# A minibinder against RelE/StbE, mutation by mutation

The starting design was a 78-residue minibinder that sat with its first two helices against the mRNA interferase RelE/StbE from Gammaproteobacteria. Every complex described here was modelled, and every binding outcome is a prediction from those models rather than a measurement.

Target: MTYELEFSEKAWKEWQKLGPTLKEQFKKKLQERLVNPHVPADRLSGLGNAYKIKLRTAGYRLVYRVVDEVLVVTVIAVGKRERGSVYQQARKR

Starting binder: QKPFDIDESFKVVGVVNELKKNKHYDLAKMLKEIFKANKEDTEAFRKALLKLAKIAKKEPNKEVALKEFKKILKLLDQ

The binder's first helix lay across a largely hydrophobic patch where the target's helices meet a strand. Its second helix faced the acidic side of that strand, at target Glu4 and Glu6. Each step mutated the binder that was the running best at the time and was compared with it.

## The hydrophobic patch and its rim

Step 1 was Ile6Ala/Phe10Leu. Binder Ile6 had rested on target Gln31, and binder Phe10 had sat among target Leu5, Phe7, Trp15, Lys27 and Leu30. Predicted affinity after this pair was sharply reduced. The variant could not be placed reliably on the target. Smaller side chains probably left the patch underfilled, though their separate effects are unknown.

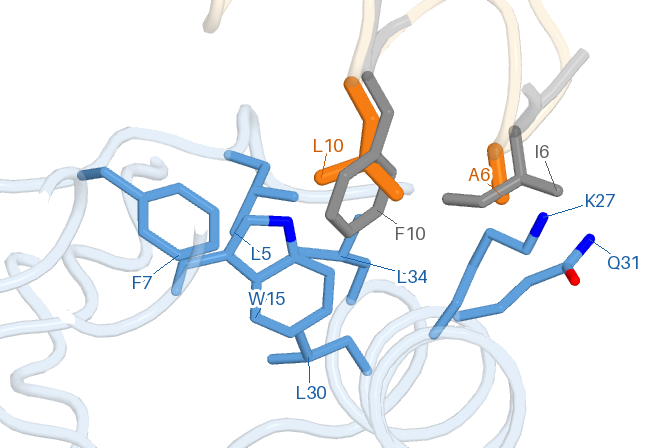
Phe10Leu and Ile6Ala near target Leu5, Phe7, Trp15, Leu30 and Gln31, with old side chains gray, new ones orange and target residues blue. Here and below, any dashes link polar atoms that lie close in one sampled model; the text follows the consensus of the predictions, so the two can differ.

Step 2, Glu18Leu/Lys32Ala, replaced a glutamate that hydrogen-bonded to target Gln16 and a lysine that formed a salt bridge with target Glu6. For predicted binding, it was strongly detrimental. No dependable binding geometry emerged. Neither new side chain can make those polar interactions, but either mutation could have been responsible.

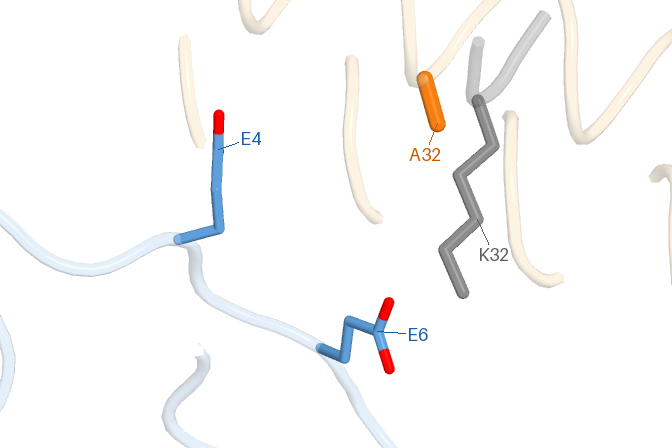
Lys32Ala beside target Glu4 and Glu6.

Step 3, Phe10Lys, changed only the ring seated among target Leu5, Phe7, Trp15 and their neighbours. The change seemed to hurt badly in the prediction. The model settled on no convincing placement, plausibly because burying a charge in a nonpolar pocket is costly. The starting design remained the running best.

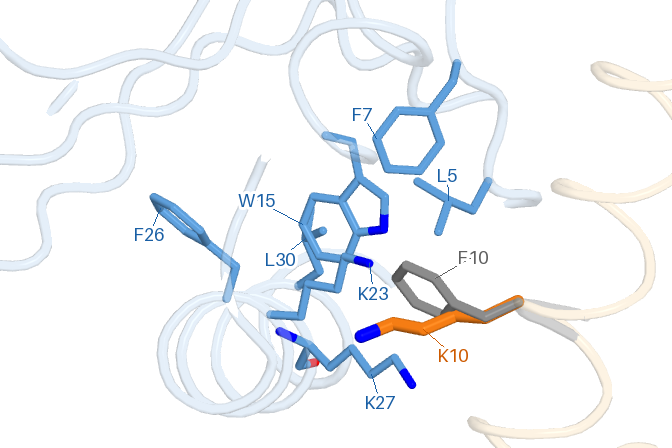
Phe10Lys, laid onto the earlier design's pose, among target Leu5, Phe7, Trp15, Lys27 and Leu30.

## The acidic strand and the target's N-terminus

Step 4, Lys36Arg, altered a lysine that lay against target Glu4. Under this mutation, computed affinity moved far upward, and the variant became the running best. The arginine formed salt bridges with target Glu4 and Glu6, while binder Phe10 picked up target Trp12 and binder Phe35 met target Glu4. The charge was unchanged, so the likely advantage was the reach and hydrogen-bonding geometry of the broad guanidinium group.

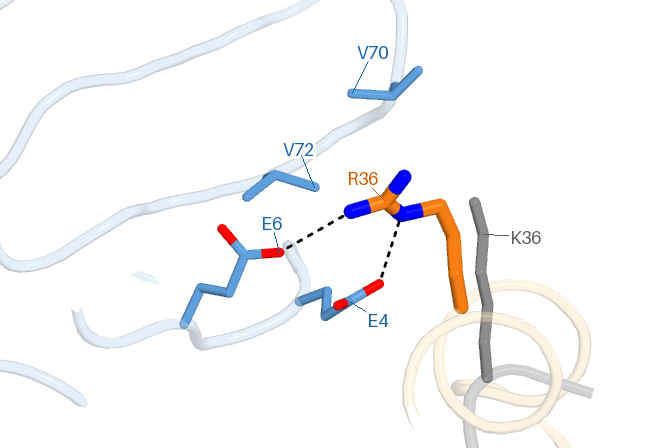
Lys36Arg with target Glu4, Glu6, Val70 and Val72.

Step 5 was Lys39His/Ala53Ile. The loop lysine had leaned on target Glu4, while the alanine, in the third helix, had no lasting target contact. The prediction was an improvement over the running best, and both mutations were carried forward. The histidine stayed against target Glu4 and hydrogen-bonded to the backbone of target Thr2, whereas the isoleucine remained unengaged. Binder Glu40 also gained a hydrogen bond to target Thr2, and binder Lys20 a salt bridge with target Glu9, although binder Lys32 lost its bridge. Better anchoring of the loop is plausible, but this step did not separate the mutations.

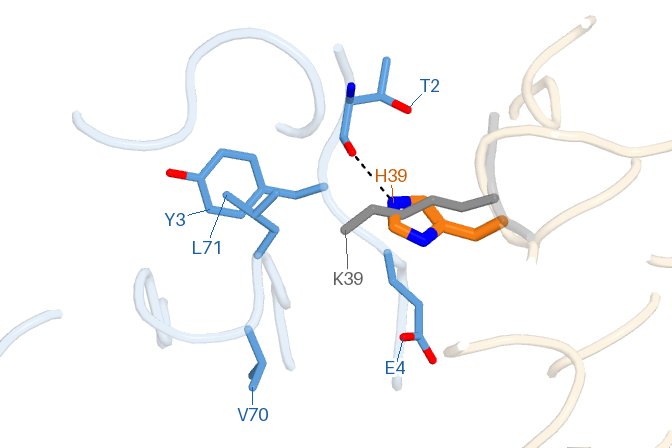
Lys39His beside target Thr2, Tyr3 and Glu4.

Step 6, Arg36Lys/His39Arg, changed the arginine bridging target Glu4 and Glu6 and the histidine bonded to target Thr2. Applied to this binder, it was predicted to be highly detrimental. Binder Arg39 kept the backbone hydrogen bond and reached target Leu71. Binder Lys36 touched target Glu4 and Val70 but made no salt bridge, a loss that may explain much of the decline.

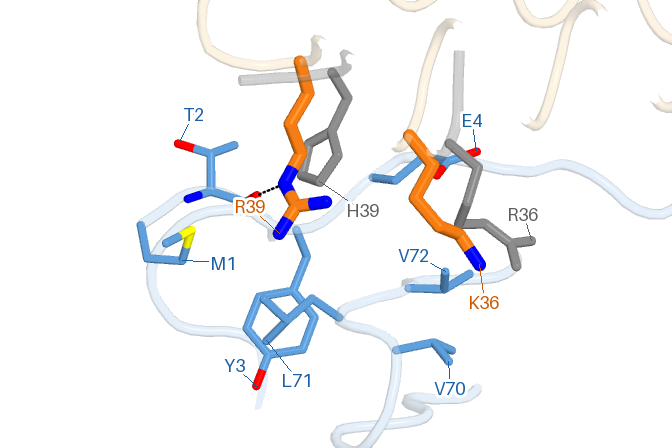
His39Arg and Arg36Lys near target Thr2, Glu4, Val70 and Leu71.

Step 7, Glu8Leu/His39Lys, replaced a glutamate with no regular target partner and the histidine that met target Thr2 and Glu4. Modelled affinity afterwards was reduced. The leucine found no partner either. The lysine kept the backbone bond but left target Glu4, and binder Glu40 lost its hydrogen bonds to target Thr2. This suggests that histidine held the loop better, although the leucine may have contributed.

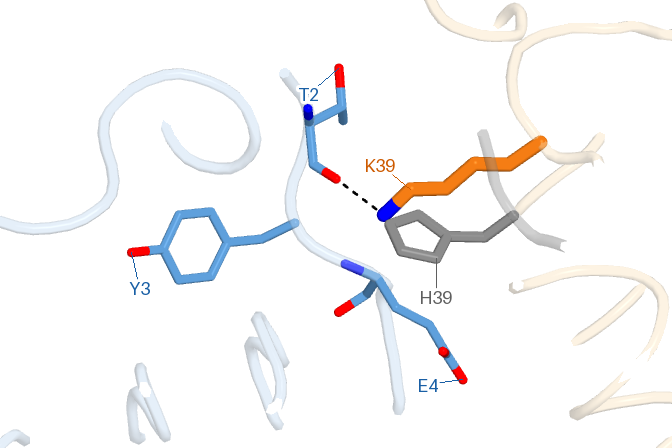
His39Lys with target Thr2, Tyr3 and Glu4.

## Along the two contact helices

Step 8, Lys20Leu, replaced the lysine paired with target Glu9. For predicted binding it was about neutral, and it was not kept. Leucine still lay against that glutamate without the salt bridge. Water competes well for exposed charges, so the bridge may have been worth little.

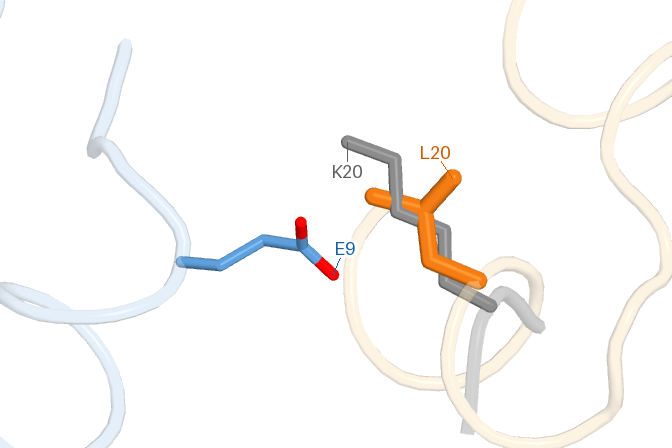
Lys20Leu next to target Glu9.

Step 9 was Phe35Ala/His39Lys. Both old side chains had contacted target Glu4, and the histidine had also bonded to target Thr2. In the model, the change seemed to hurt. The alanine made no persistent contact, and the lysine only grazed target Thr2. Losing either the phenyl ring or the loop's anchor could have accounted for this result.

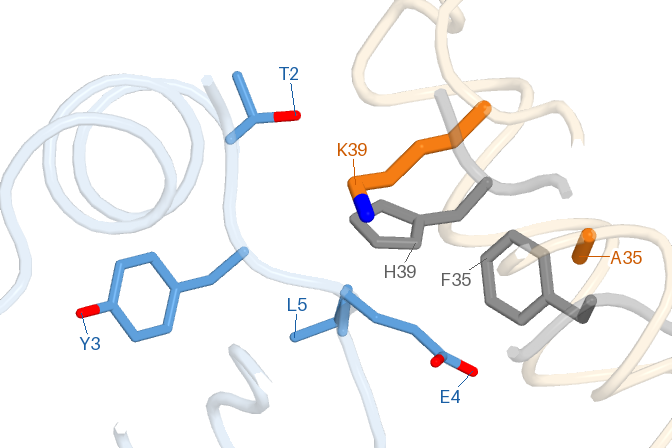
His39Lys and Phe35Ala near target Thr2, Tyr3, Glu4 and Leu5.

Step 10, Ile6Asn, changed a side chain that by then rested on target Leu30 and Gln31. Predicted affinity moved steeply downward. Asparagine hydrogen-bonded to target Gln31 but lost target Leu30, and the binder shifted, separating its Asp7 from target Lys27 and its Phe10 from target Phe7. New hydrogen bonds apparently could not replace the nonpolar packing that positioned the helix.

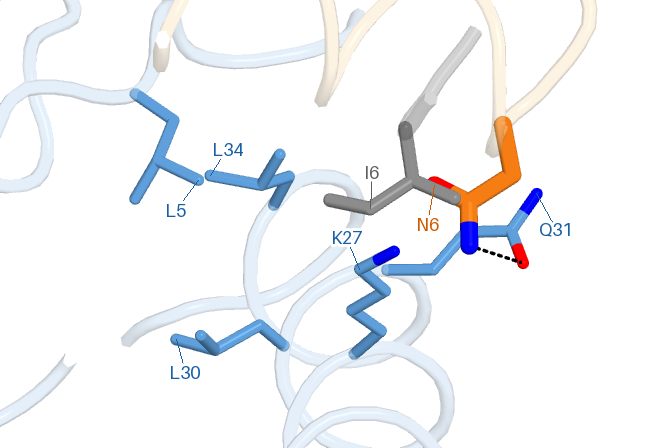
Ile6Asn among target Lys27, Leu30, Gln31 and Leu34.

Step 11 was Phe35Ala alone, removing the ring that lay against target Glu4. The computed result was an improvement over the running best, and the mutation was carried forward. Alanine only brushed that glutamate, which now met binder Phe4 and hydrogen-bonded to binder Ser9 while losing its bridge to binder Arg36. Binder Val13 also reached target Glu6. Removing bulk may have let the first helix settle against the strand. The result also points to His39Lys as the liability in step 9.

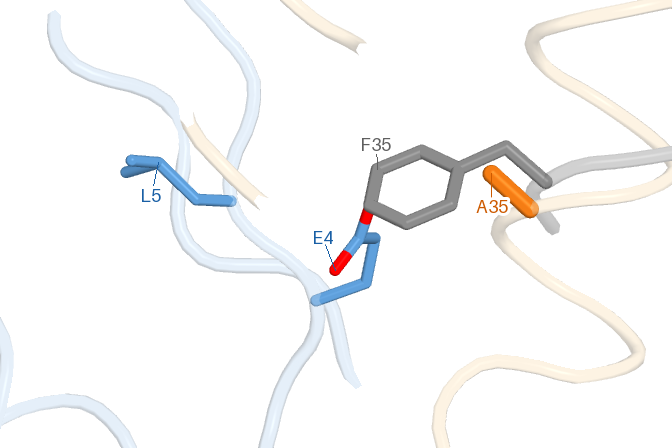
Phe35Ala beside target Glu4 and Leu5.

## The first helix and the loop before it

Step 12, Gly14Ile, added a side chain where glycine had scarcely reached target Trp12. Applied to this binder, it was predicted to be roughly neutral, so glycine stayed. Isoleucine packed against the tryptophan, but binder Phe10 lost its own contact with that ring, so one interaction may simply have replaced another.

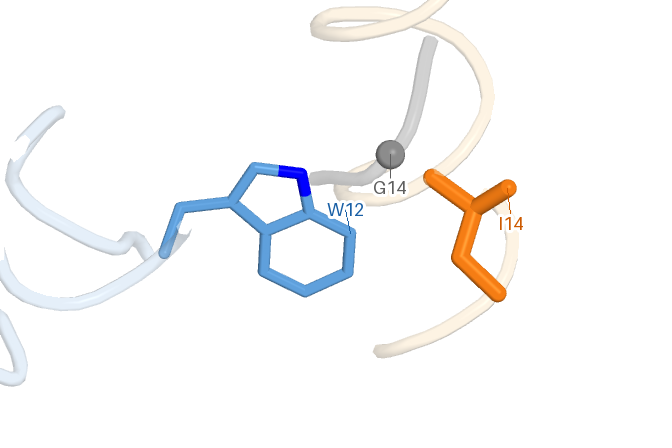
Gly14Ile next to target Trp12.

Step 13 was Phe4Tyr/Ile6Val. The phenylalanine had touched target Glu4, and the isoleucine target Leu30 and Gln31. Expected affinity after the pair was greatly reduced. Tyrosine only skimmed target Thr2, Tyr3 and Leu34, while valine kept target Gln31 but lost Leu30. That loss echoed step 10 and suggests that valine was too short, though the tyrosine may share the blame.

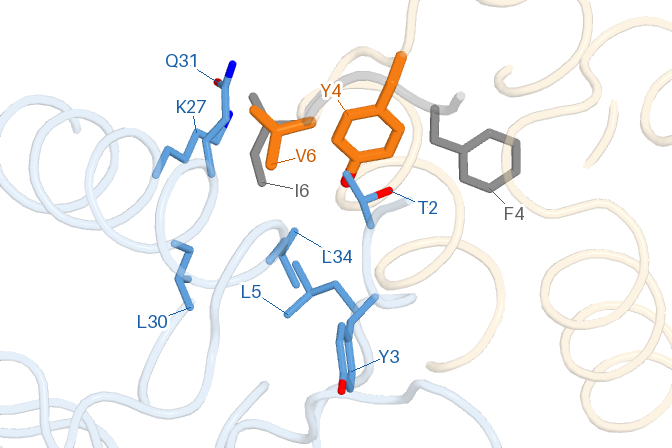
Ile6Val and Phe4Tyr near target Thr2, Tyr3, Leu30, Gln31 and Leu34.

Step 14, Asp7Tyr/Gly14Met, replaced the aspartate paired with target Lys27 and the glycine near target Trp12. For modelled binding, it was very detrimental. Tyrosine made only glancing contact with target Glu24. Methionine lay on target Trp12, which again lost touch with binder Phe10. Since isoleucine had been tolerated at binder position 14, the missing salt bridge is the likelier cause, but methionine was not tested alone.

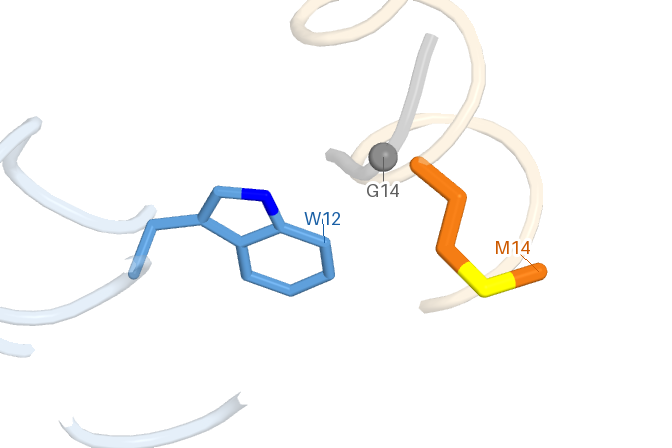
Gly14Met next to target Trp12.

## Facing target Glu6 and Glu9

Step 15, Lys32Asn, shortened a side chain resting on target Glu6. The change seemed to do little to predicted binding and was not kept. Asparagine hardly reached the glutamate. The lysine had already lost its salt bridge there, so it probably had little left to contribute.

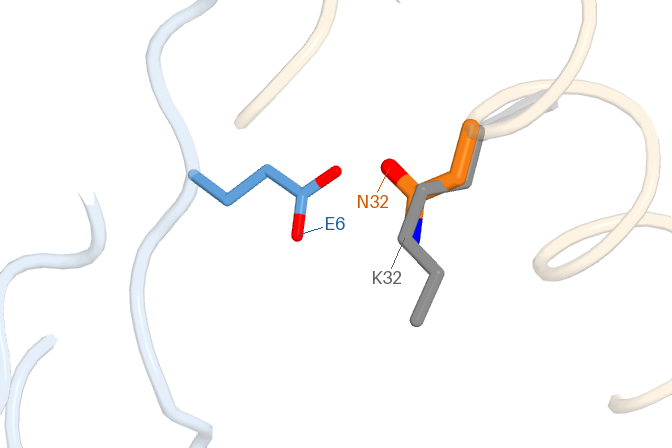
Lys32Asn beside target Glu6.

Step 16, Arg36Lys, changed the arginine that now formed a salt bridge with target Glu6 and touched target Val72. Under this mutation, computed affinity moved far downward. Lysine kept the valine contact but made no bridge. Together with steps 4 and 6, this suggests that positive charge alone was not enough here.

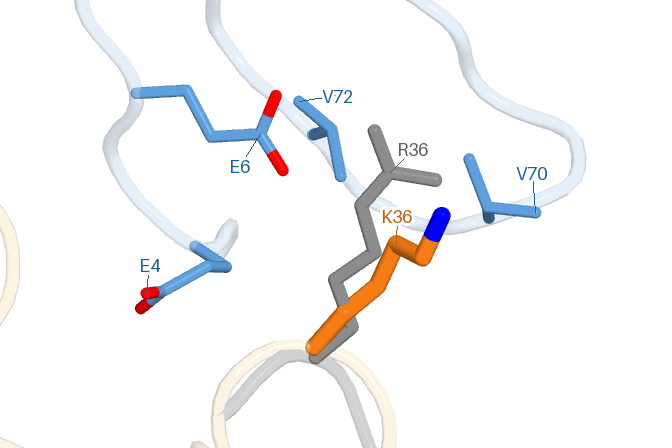
Arg36Lys with target Glu4, Glu6, Val70 and Val72.

Step 17, Lys20Tyr, again replaced the lysine paired with target Glu9. The prediction showed no real departure from the running best, which stayed in place. Tyrosine rested on the glutamate without a salt bridge, as leucine had, supporting the idea that this charge pair was dispensable.

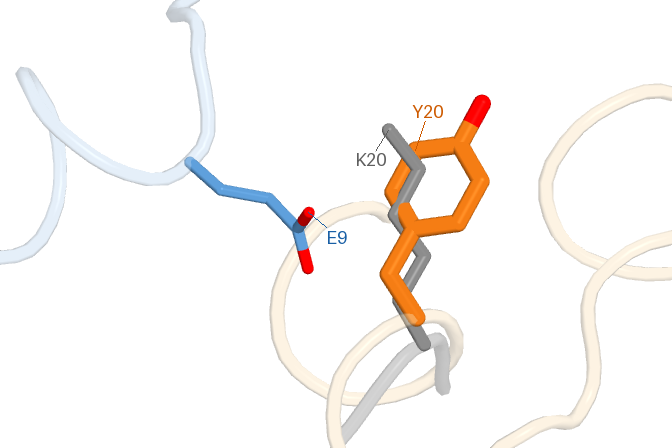
Lys20Tyr next to target Glu9.

## The whole interface

The best design overall carried Phe35Ala/Lys36Arg/Lys39His/Ala53Ile. It was predicted to bind far better than the start, with a confidently modelled interface.

Final binder: QKPFDIDESFKVVGVVNELKKNKHYDLAKMLKEIARANHEDTEAFRKALLKLIKIAKKEPNKEVALKEFKKILKLLDQ

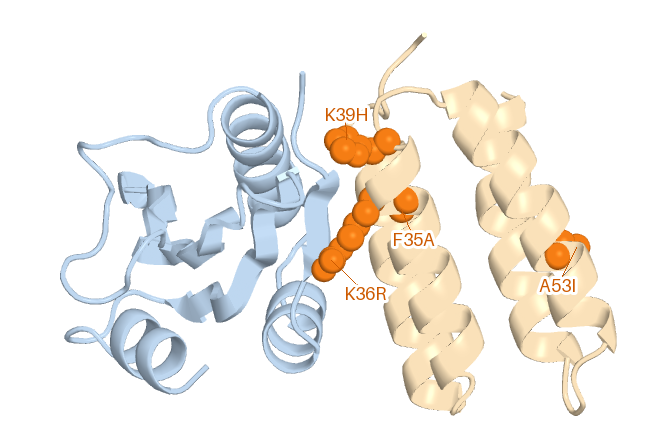
The final complex, with the target pale blue, the binder pale orange and the side chains that differ from the start as orange spheres.

Against this target, the predictions favor a hydrophobic anchor on the first helix: binder Phe10 in the pocket around target Leu5, Phe7 and Trp15, and binder Ile6 reaching target Leu30. Beside them, an acidic residue at binder position 7 probably helps by pairing with target Lys27. Along the strand, they favor arginine at binder position 36 to bridge to target Glu6, histidine at 39 against the target's N-terminal residues, and a small side chain at 35.

Binder positions 14, 20 and 32 tolerated the single substitutions tried, with no predicted gain. The changes to avoid are a charge at binder position 10, a polar or probably a shorter side chain at 6, lysine at 36 or 39, and a bulky ring at 35.